Researcher: The target is a (2Fe-2S)-binding protein from a Bacteroidota bacterium.

Target sequence: MFFKTEVRWYRIYASAEEARARIPLNKAEAITVGGKKICIAHTSEGLFAIQDKCPHNGFSLSQGVCTEDNAIVCPLHRYRFDLRTGRAKSGLGDAGRVYPVESRDDGVYLGMEYTKFSLF

Starting minibinder: NLLLRHLRILIRITRRLVRMLQPRLRYYQRRRQQRQQRRQQRRQQGQQQQQQQQQNDEEAEDEADLDAIDLLEQIIEQLQKLMRMMRRYIRAHA

Modeller: Every structure and binding outcome here is a computed prediction, and none has been measured.

Researcher: The first step puts arginine in place of the binder's Ile75. Verdict?

Modeller: Strongly detrimental to predicted binding. Ile75, on the binder's second helix, lies against the target's Phe117, and with arginine no reliable pose emerges. A charged group probably fits poorly where a nonpolar side chain covers an aromatic ring. The starting design remains the incumbent, our best so far.

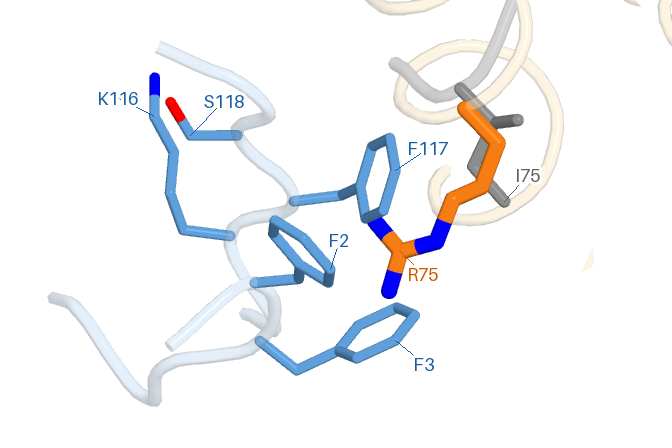
Arginine in place of Ile75, overlaid on the earlier pose near the target's Phe3 and Phe117, with the old side chain gray, the new one orange and target residues blue. Throughout, dashed lines are the polar contacts of just the one model drawn; the text follows the consensus of the predictions, so the two can differ.

Researcher: Does glutamate in place of Gln78, with phenylalanine in place of Leu79, do anything to binding?

Modeller: Yes, it strengthens predicted binding, and both edits enter the incumbent. Like the glutamine, Glu78 rests on the target's Phe117, Ser118 and Leu119 and hydrogen-bonds to the Leu119 backbone. Leu79 only grazes the target's Leu119, whereas the larger Phe79 packs against it. That added nonpolar contact may explain the gain, though neither edit appears alone.

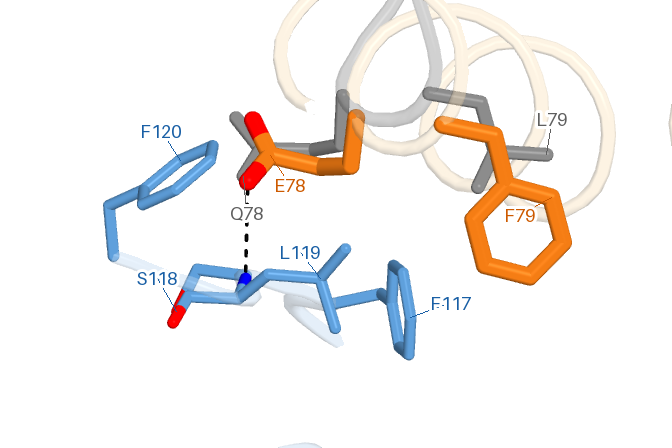
Glutamate in place of Gln78 and phenylalanine in place of Leu79, beside target residues Phe117 to Phe120.

Researcher: If the binder carried aspartate in place of Asn56 and glutamate in place of Asp70, would binding get stronger?

Modeller: No, it is predicted to weaken sharply. Asn56 leans on the target's Lys53, but aspartate only brushes Lys53 and Gly58. Glu70 loses the salt bridge that Asp70 makes with the target's Arg8, so reach may matter as well as charge. The binder's Glu63 gains a hydrogen bond to the target's Lys37 backbone, but the pair is dropped.

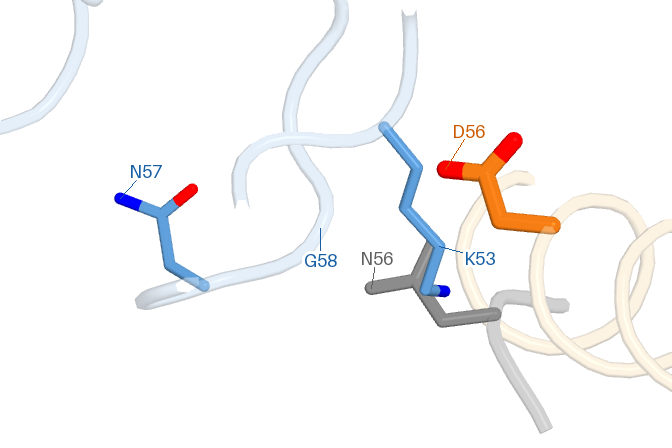
Aspartate in place of Asn56, near the target's Lys53, Asn57 and Gly58.

Researcher: Verdict on alanine in place of Glu61 and histidine in place of Glu78?

Modeller: Very detrimental in the predictions. Position 61 has no lasting target contact either way. His78 still meets the target's Phe117 and Ser118 but loses Leu119, hydrogen bond included, and the binder's Leu82 loses Leu119 too. That makes histidine the likelier cause, though it isn't isolated.

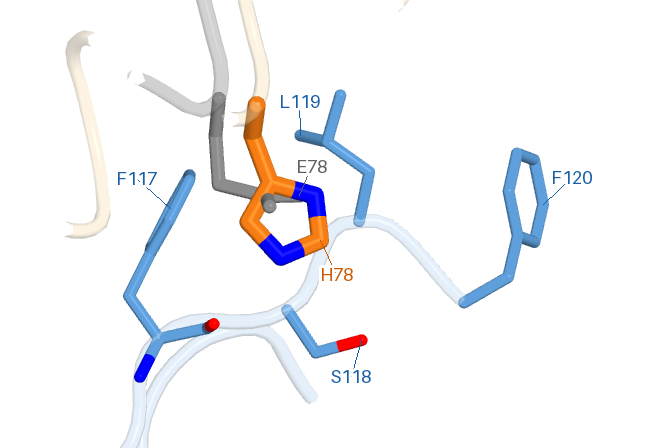
Histidine in place of Glu78, beside target residues Phe117 to Phe120.

Researcher: Does leucine in place of Glu63 affect binding at all?

Modeller: Yes, modelled binding weakens greatly, with no dependable pose. Glu63 sits against the target's Lys36, a charged neighbour that plausibly suits an acid better than a bulky, greasy side chain.

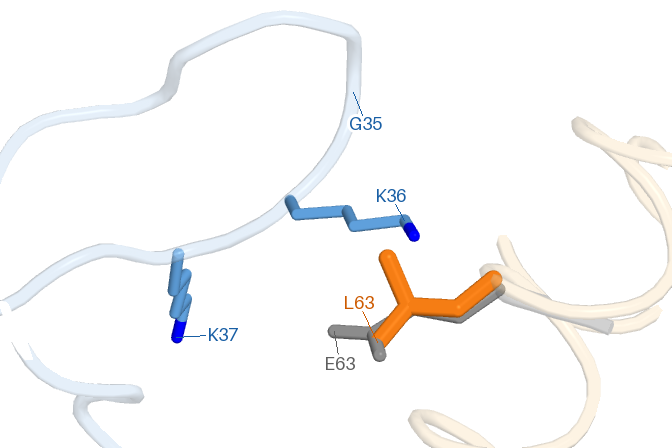
Leucine in place of Glu63, overlaid on the earlier pose by the target's Gly35, Lys36 and Lys37.

Researcher: With methionine in place of Ile75, would the binder hold more tightly?

Modeller: Yes, it is expected to, and Met75 joins the incumbent. Both residues contact the target's Phe117, but methionine is unbranched and flexible, so it may settle on the ring more comfortably. Further along the helix, the binder's Glu63 picks up a hydrogen bond to the target's Lys37 backbone.

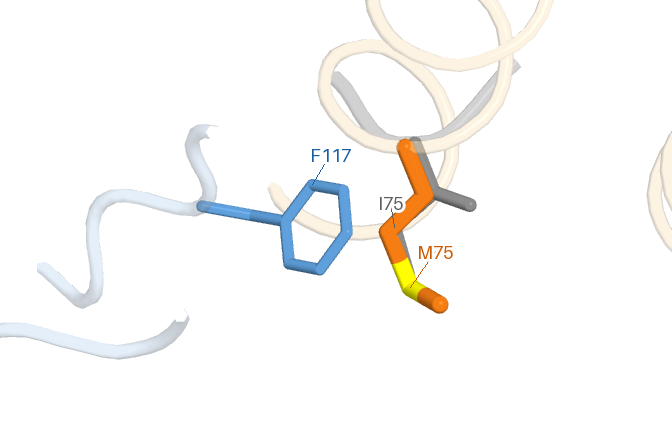
Methionine in place of Ile75, next to the target's Phe117.

Researcher: What is the verdict on proline in place of Glu63 plus glutamate in place of Leu66?

Modeller: Heavily detrimental, as computed. Pro63 keeps contact with the target's Lys36 but loses that hydrogen bond, and Glu66 gives up leucine's contact with the target's Gly35. The binder's Gln74 newly meets the target's Lys116, to no net benefit. Proline may also strain the helix, but either edit could be responsible.

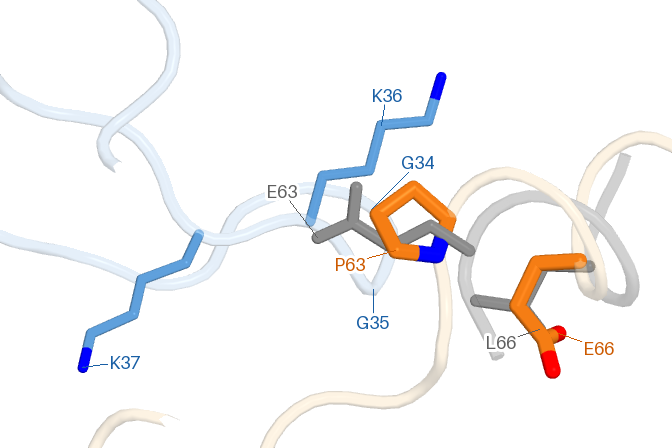
Proline in place of Glu63 and glutamate in place of Leu66, near target residues Gly34 to Lys37.

Researcher: Do glutamine in place of Leu71 and tryptophan in place of Leu82 change binding?

Modeller: Yes, predicted binding falls steeply, and the pose becomes uncertain. In the incumbent, Leu71 touches the target's Phe3 and Thr115, while Leu82 touches its Leu119 and Phe120. Glutamine may be too polar for the first site, or tryptophan too big for the second.

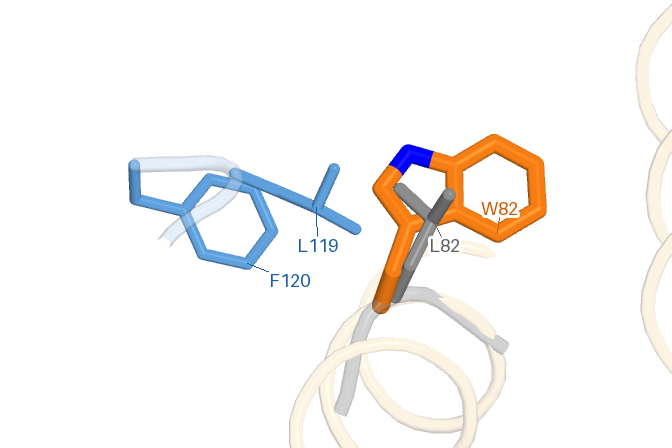
Tryptophan in place of Leu82, overlaid on the earlier pose by the target's Leu119 and Phe120.

Researcher: Would methionine in place of both Leu66 and Gln74 make binding stronger?

Modeller: No, it is predicted to be much weaker, without a trustworthy pose. Leu66 rests on the target's Gly35, and Gln74 hydrogen-bonds to the backbone of the target's Thr115 and Phe117. Methionine has no amide to make such bonds, so I suspect position 74, though the edits come together.

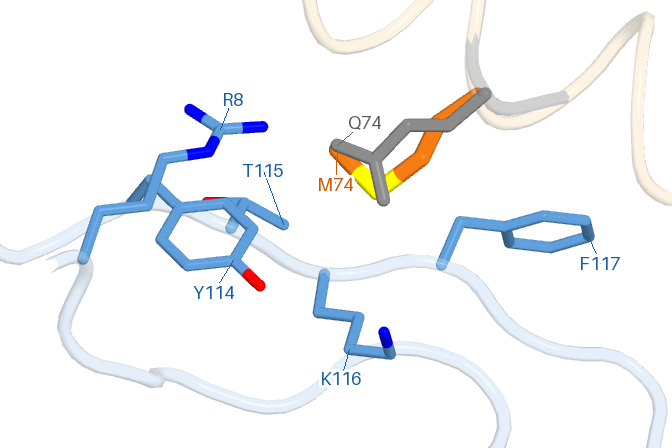
Methionine in place of Gln74, overlaid on the earlier pose near the target's Arg8 and Tyr114 to Phe117.

Researcher: Your verdict on glycine in place of Asp57 and alanine in place of Leu71?

Modeller: Severely detrimental by prediction, and no pose is convincing. Asp57 has no persistent target contact in this incumbent, though glycine could loosen the helix. Alanine is probably too short to replace Leu71 against the target's Phe3 and Thr115.

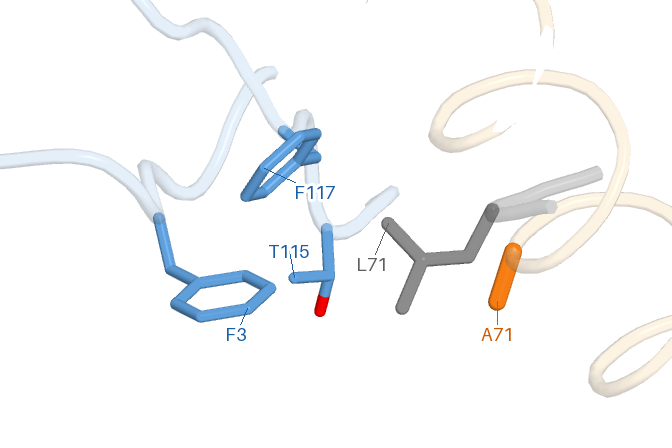
Alanine in place of Leu71, near the target's Phe3, Thr115 and Phe117.

Researcher: Does serine in place of Leu66 do anything to binding?

Modeller: Not really, the prediction is about neutral, so the incumbent keeps leucine. Serine only skims the target's Gly35. Elsewhere, the binder's Asn56 gains contact with the target's Lys53, while its Leu71 loses the target's Thr115. A large nonpolar side chain seems dispensable at position 66.

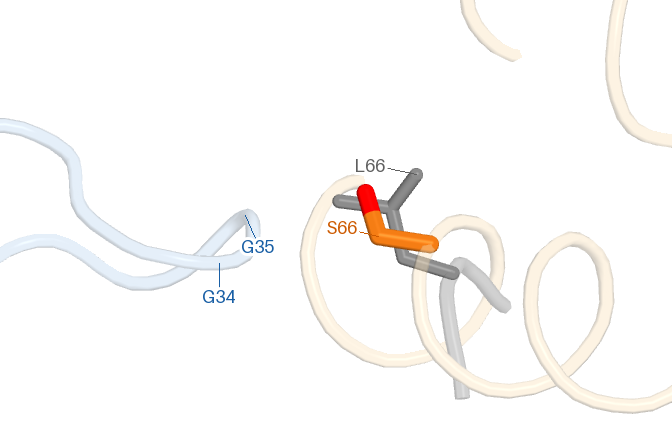
Serine in place of Leu66, beside the target's Gly34 and Gly35.

Researcher: If the binder had tryptophan in place of Met75, would binding strengthen?

Modeller: No, modelled binding drops a long way, and no pose can be trusted. Aromatic rings can pair well, but the rigid indole probably needs more room than methionine occupies against the target's Phe117.

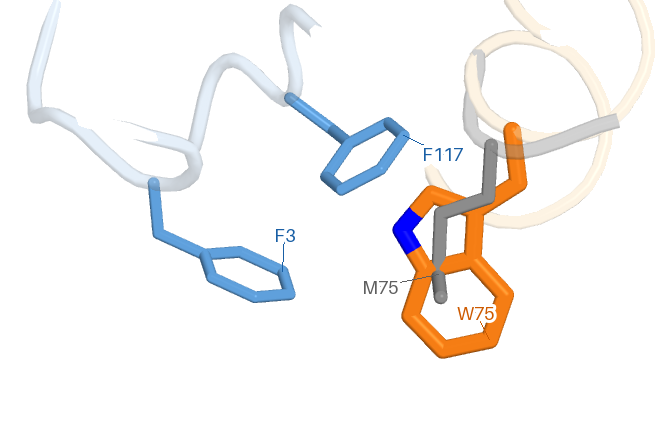
Tryptophan in place of Met75, near the target's Phe3 and Phe117.

Researcher: Verdict on asparagine in place of Phe79?

Modeller: Strongly detrimental to expected binding, with no settled pose. In the incumbent, Phe79 spans the target's Phe117 and Leu119. A short polar amide would presumably leave that hydrophobic surface poorly covered.

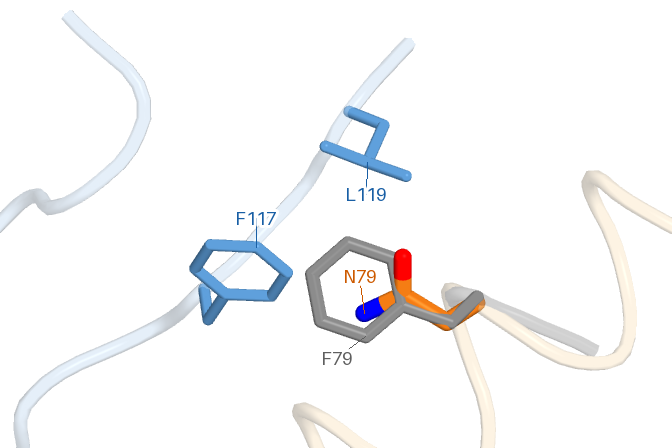
Asparagine in place of Phe79, overlaid on the earlier pose by the target's Phe117 and Leu119.

Researcher: Is binding affected by leucine in place of Glu78 with asparagine in place of Met85?

Modeller: Yes, it is predicted to be far weaker, and the pose is unreliable. Leucine lacks a polar group for the target's backbone at Leu119, where Glu78 hydrogen-bonds. Asparagine is a poor substitute for Met85 against the target's Phe120 ring. Either change could matter.

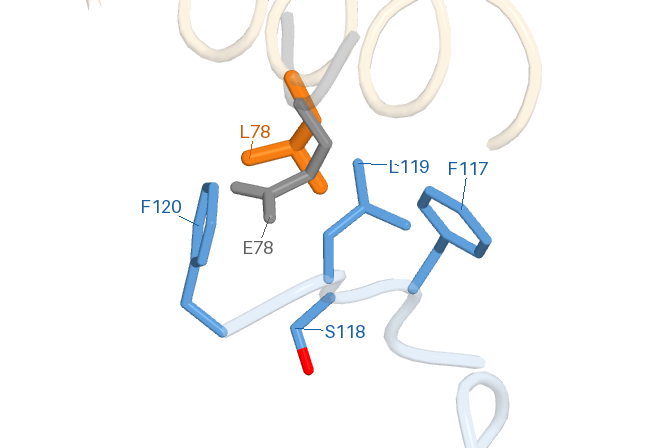
Leucine in place of Glu78, overlaid on the earlier pose beside target residues Phe117 to Phe120.

Researcher: Would alanine in place of Pro23 and glycine in place of Glu63 give stronger binding?

Modeller: Yes, predicted binding gets stronger, and both are carried forward. Position 23, in the first helix, makes no steady target contact, though alanine generally suits a helix better than proline. Gly63 loses the hydrogen bond to the target's Lys37 and only grazes its Gly35 and Lys36. However, salt bridges appear from the binder's Asp57 to the target's Lys53, and from the binder's Glu59 to the target's Lys37. Removing a side chain may let the helix reseat, but the credit can't be divided between the edits.

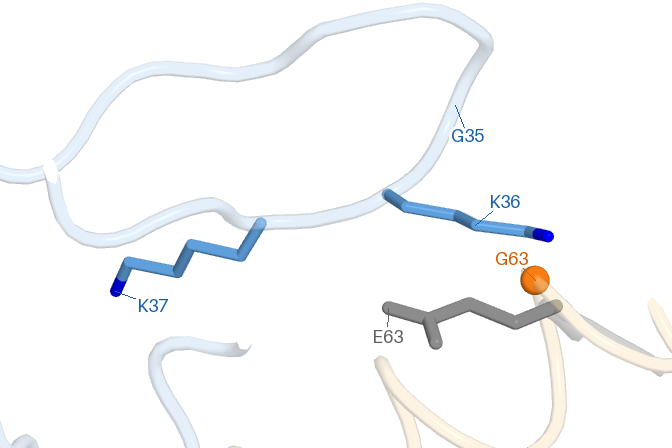
Glycine in place of Glu63, beside the target's Gly35, Lys36 and Lys37.

Researcher: And the verdict on isoleucine in place of Leu71?

Modeller: Detrimental, in the computed comparison. Leu71 now rests on the target's Thr115, and isoleucine reaches its Phe3 and Phe117 as well, so the contacts don't explain the loss. Branching close to the backbone may suit this helical position less well.

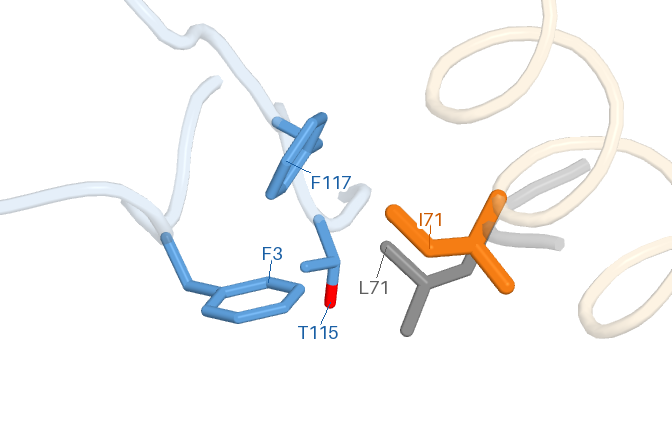
Isoleucine in place of Leu71, near the target's Phe3, Thr115 and Phe117.

Researcher: Does asparagine in place of Asp57, alongside glutamine in place of Met75, alter binding?

Modeller: Yes, expected binding weakens drastically, leaving no credible pose. Asparagine removes the charge behind the salt bridge to the target's Lys53. Glutamine is about methionine's size but offers the target's Phe117 a polar tip. Both are plausible causes.

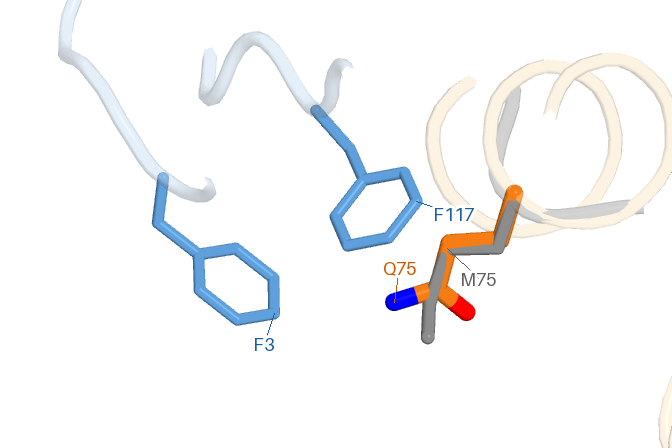
Glutamine in place of Met75, overlaid on the earlier pose near the target's Phe3 and Phe117.

Researcher: If the binder carried proline in place of Glu78, would it bind more strongly?

Modeller: No, it is predicted to weaken instead. Proline still lies against the target's Phe117 and Leu119, but loses Ser118 and the hydrogen bond to the Leu119 backbone. That bond therefore seems helpful, though a pose survives without it. Proline may also disturb the helix.

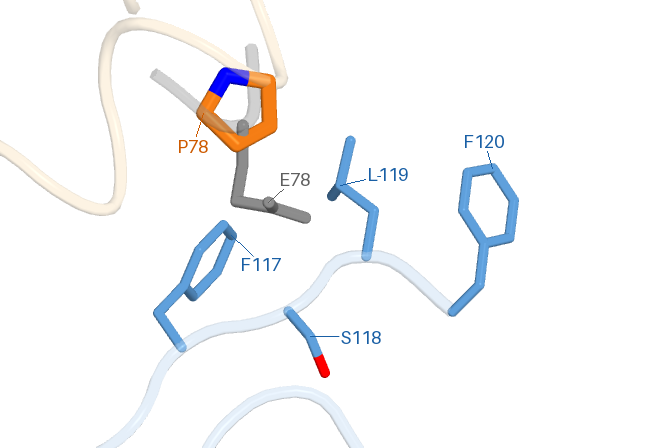
Proline in place of Glu78, beside target residues Phe117 to Phe120.

Researcher: Verdict on leucine in place of Gly63 with tryptophan in place of Met75?

Modeller: Very detrimental to predicted binding, with no clear pose. Leucine adds bulk where glycine just brushes the target's Gly35 and Lys36, and tryptophan probably crowds the target's Phe117. Each residue also fares badly alone in earlier steps.

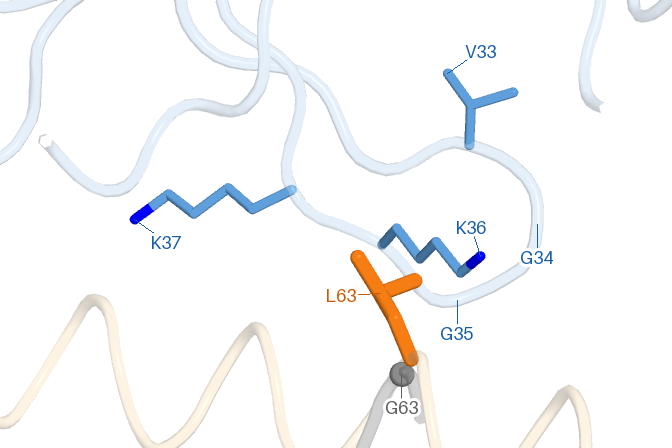
Leucine in place of Gly63, overlaid on the earlier pose near target residues Val33 to Lys37.

Researcher: Which design is best overall?

Modeller: The incumbent carrying Ala23, Gly63, Met75, Glu78 and Phe79. Its interface is confidently modelled, and its predicted binding is far better than the starting design's.

Final sequence: NLLLRHLRILIRITRRLVRMLQARLRYYQRRRQQRQQRRQQRRQQGQQQQQQQQQNDEEAEDGADLDAIDLLEQMIEEFQKLMRMMRRYIRAHA

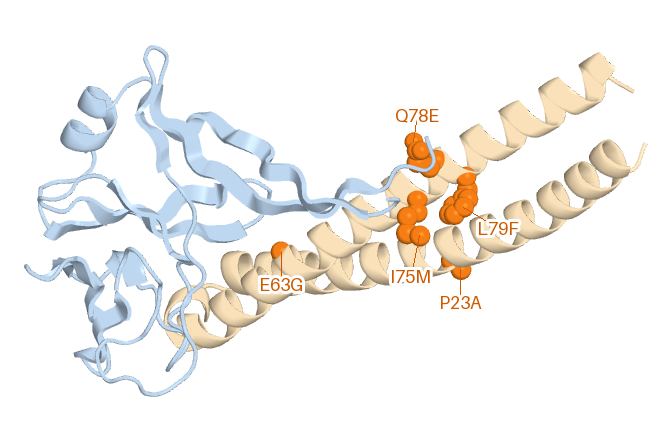
The whole final complex, with the target pale blue, the binder pale orange and side chains that differ from the start as orange spheres.

Researcher: So what does this target want from a binder?

Modeller: The predictions favor a long helix with a nonpolar face against the target's C-terminal stretch. The binder's Leu71 covers Thr115, Met75 covers Phe117, and Phe79 spans Phe117 and Leu119. Its Leu82 meets Leu119 and Phe120, with Lys81 and Met85 also against Phe120. Alongside, the binder's Gln74 and Glu78 supply hydrogen bonds to the backbone of that stretch.

Earlier in the helix, they favor acids facing the target's basic residues: the binder's Asp57 with Lys53, Glu59 with Lys37, Asp67 with Lys36 and Asp70 with Arg8. Glycine suits position 63, at least together with Ala23, and position 66 tolerates serine.

They disfavor arginine or tryptophan at 75, asparagine at 79, leucine at 63, isoleucine at 71 and proline at 78. Paired edits also suggest avoiding a longer acid at 70, the loss of the amide at 74, and polar or very small residues on the nonpolar face.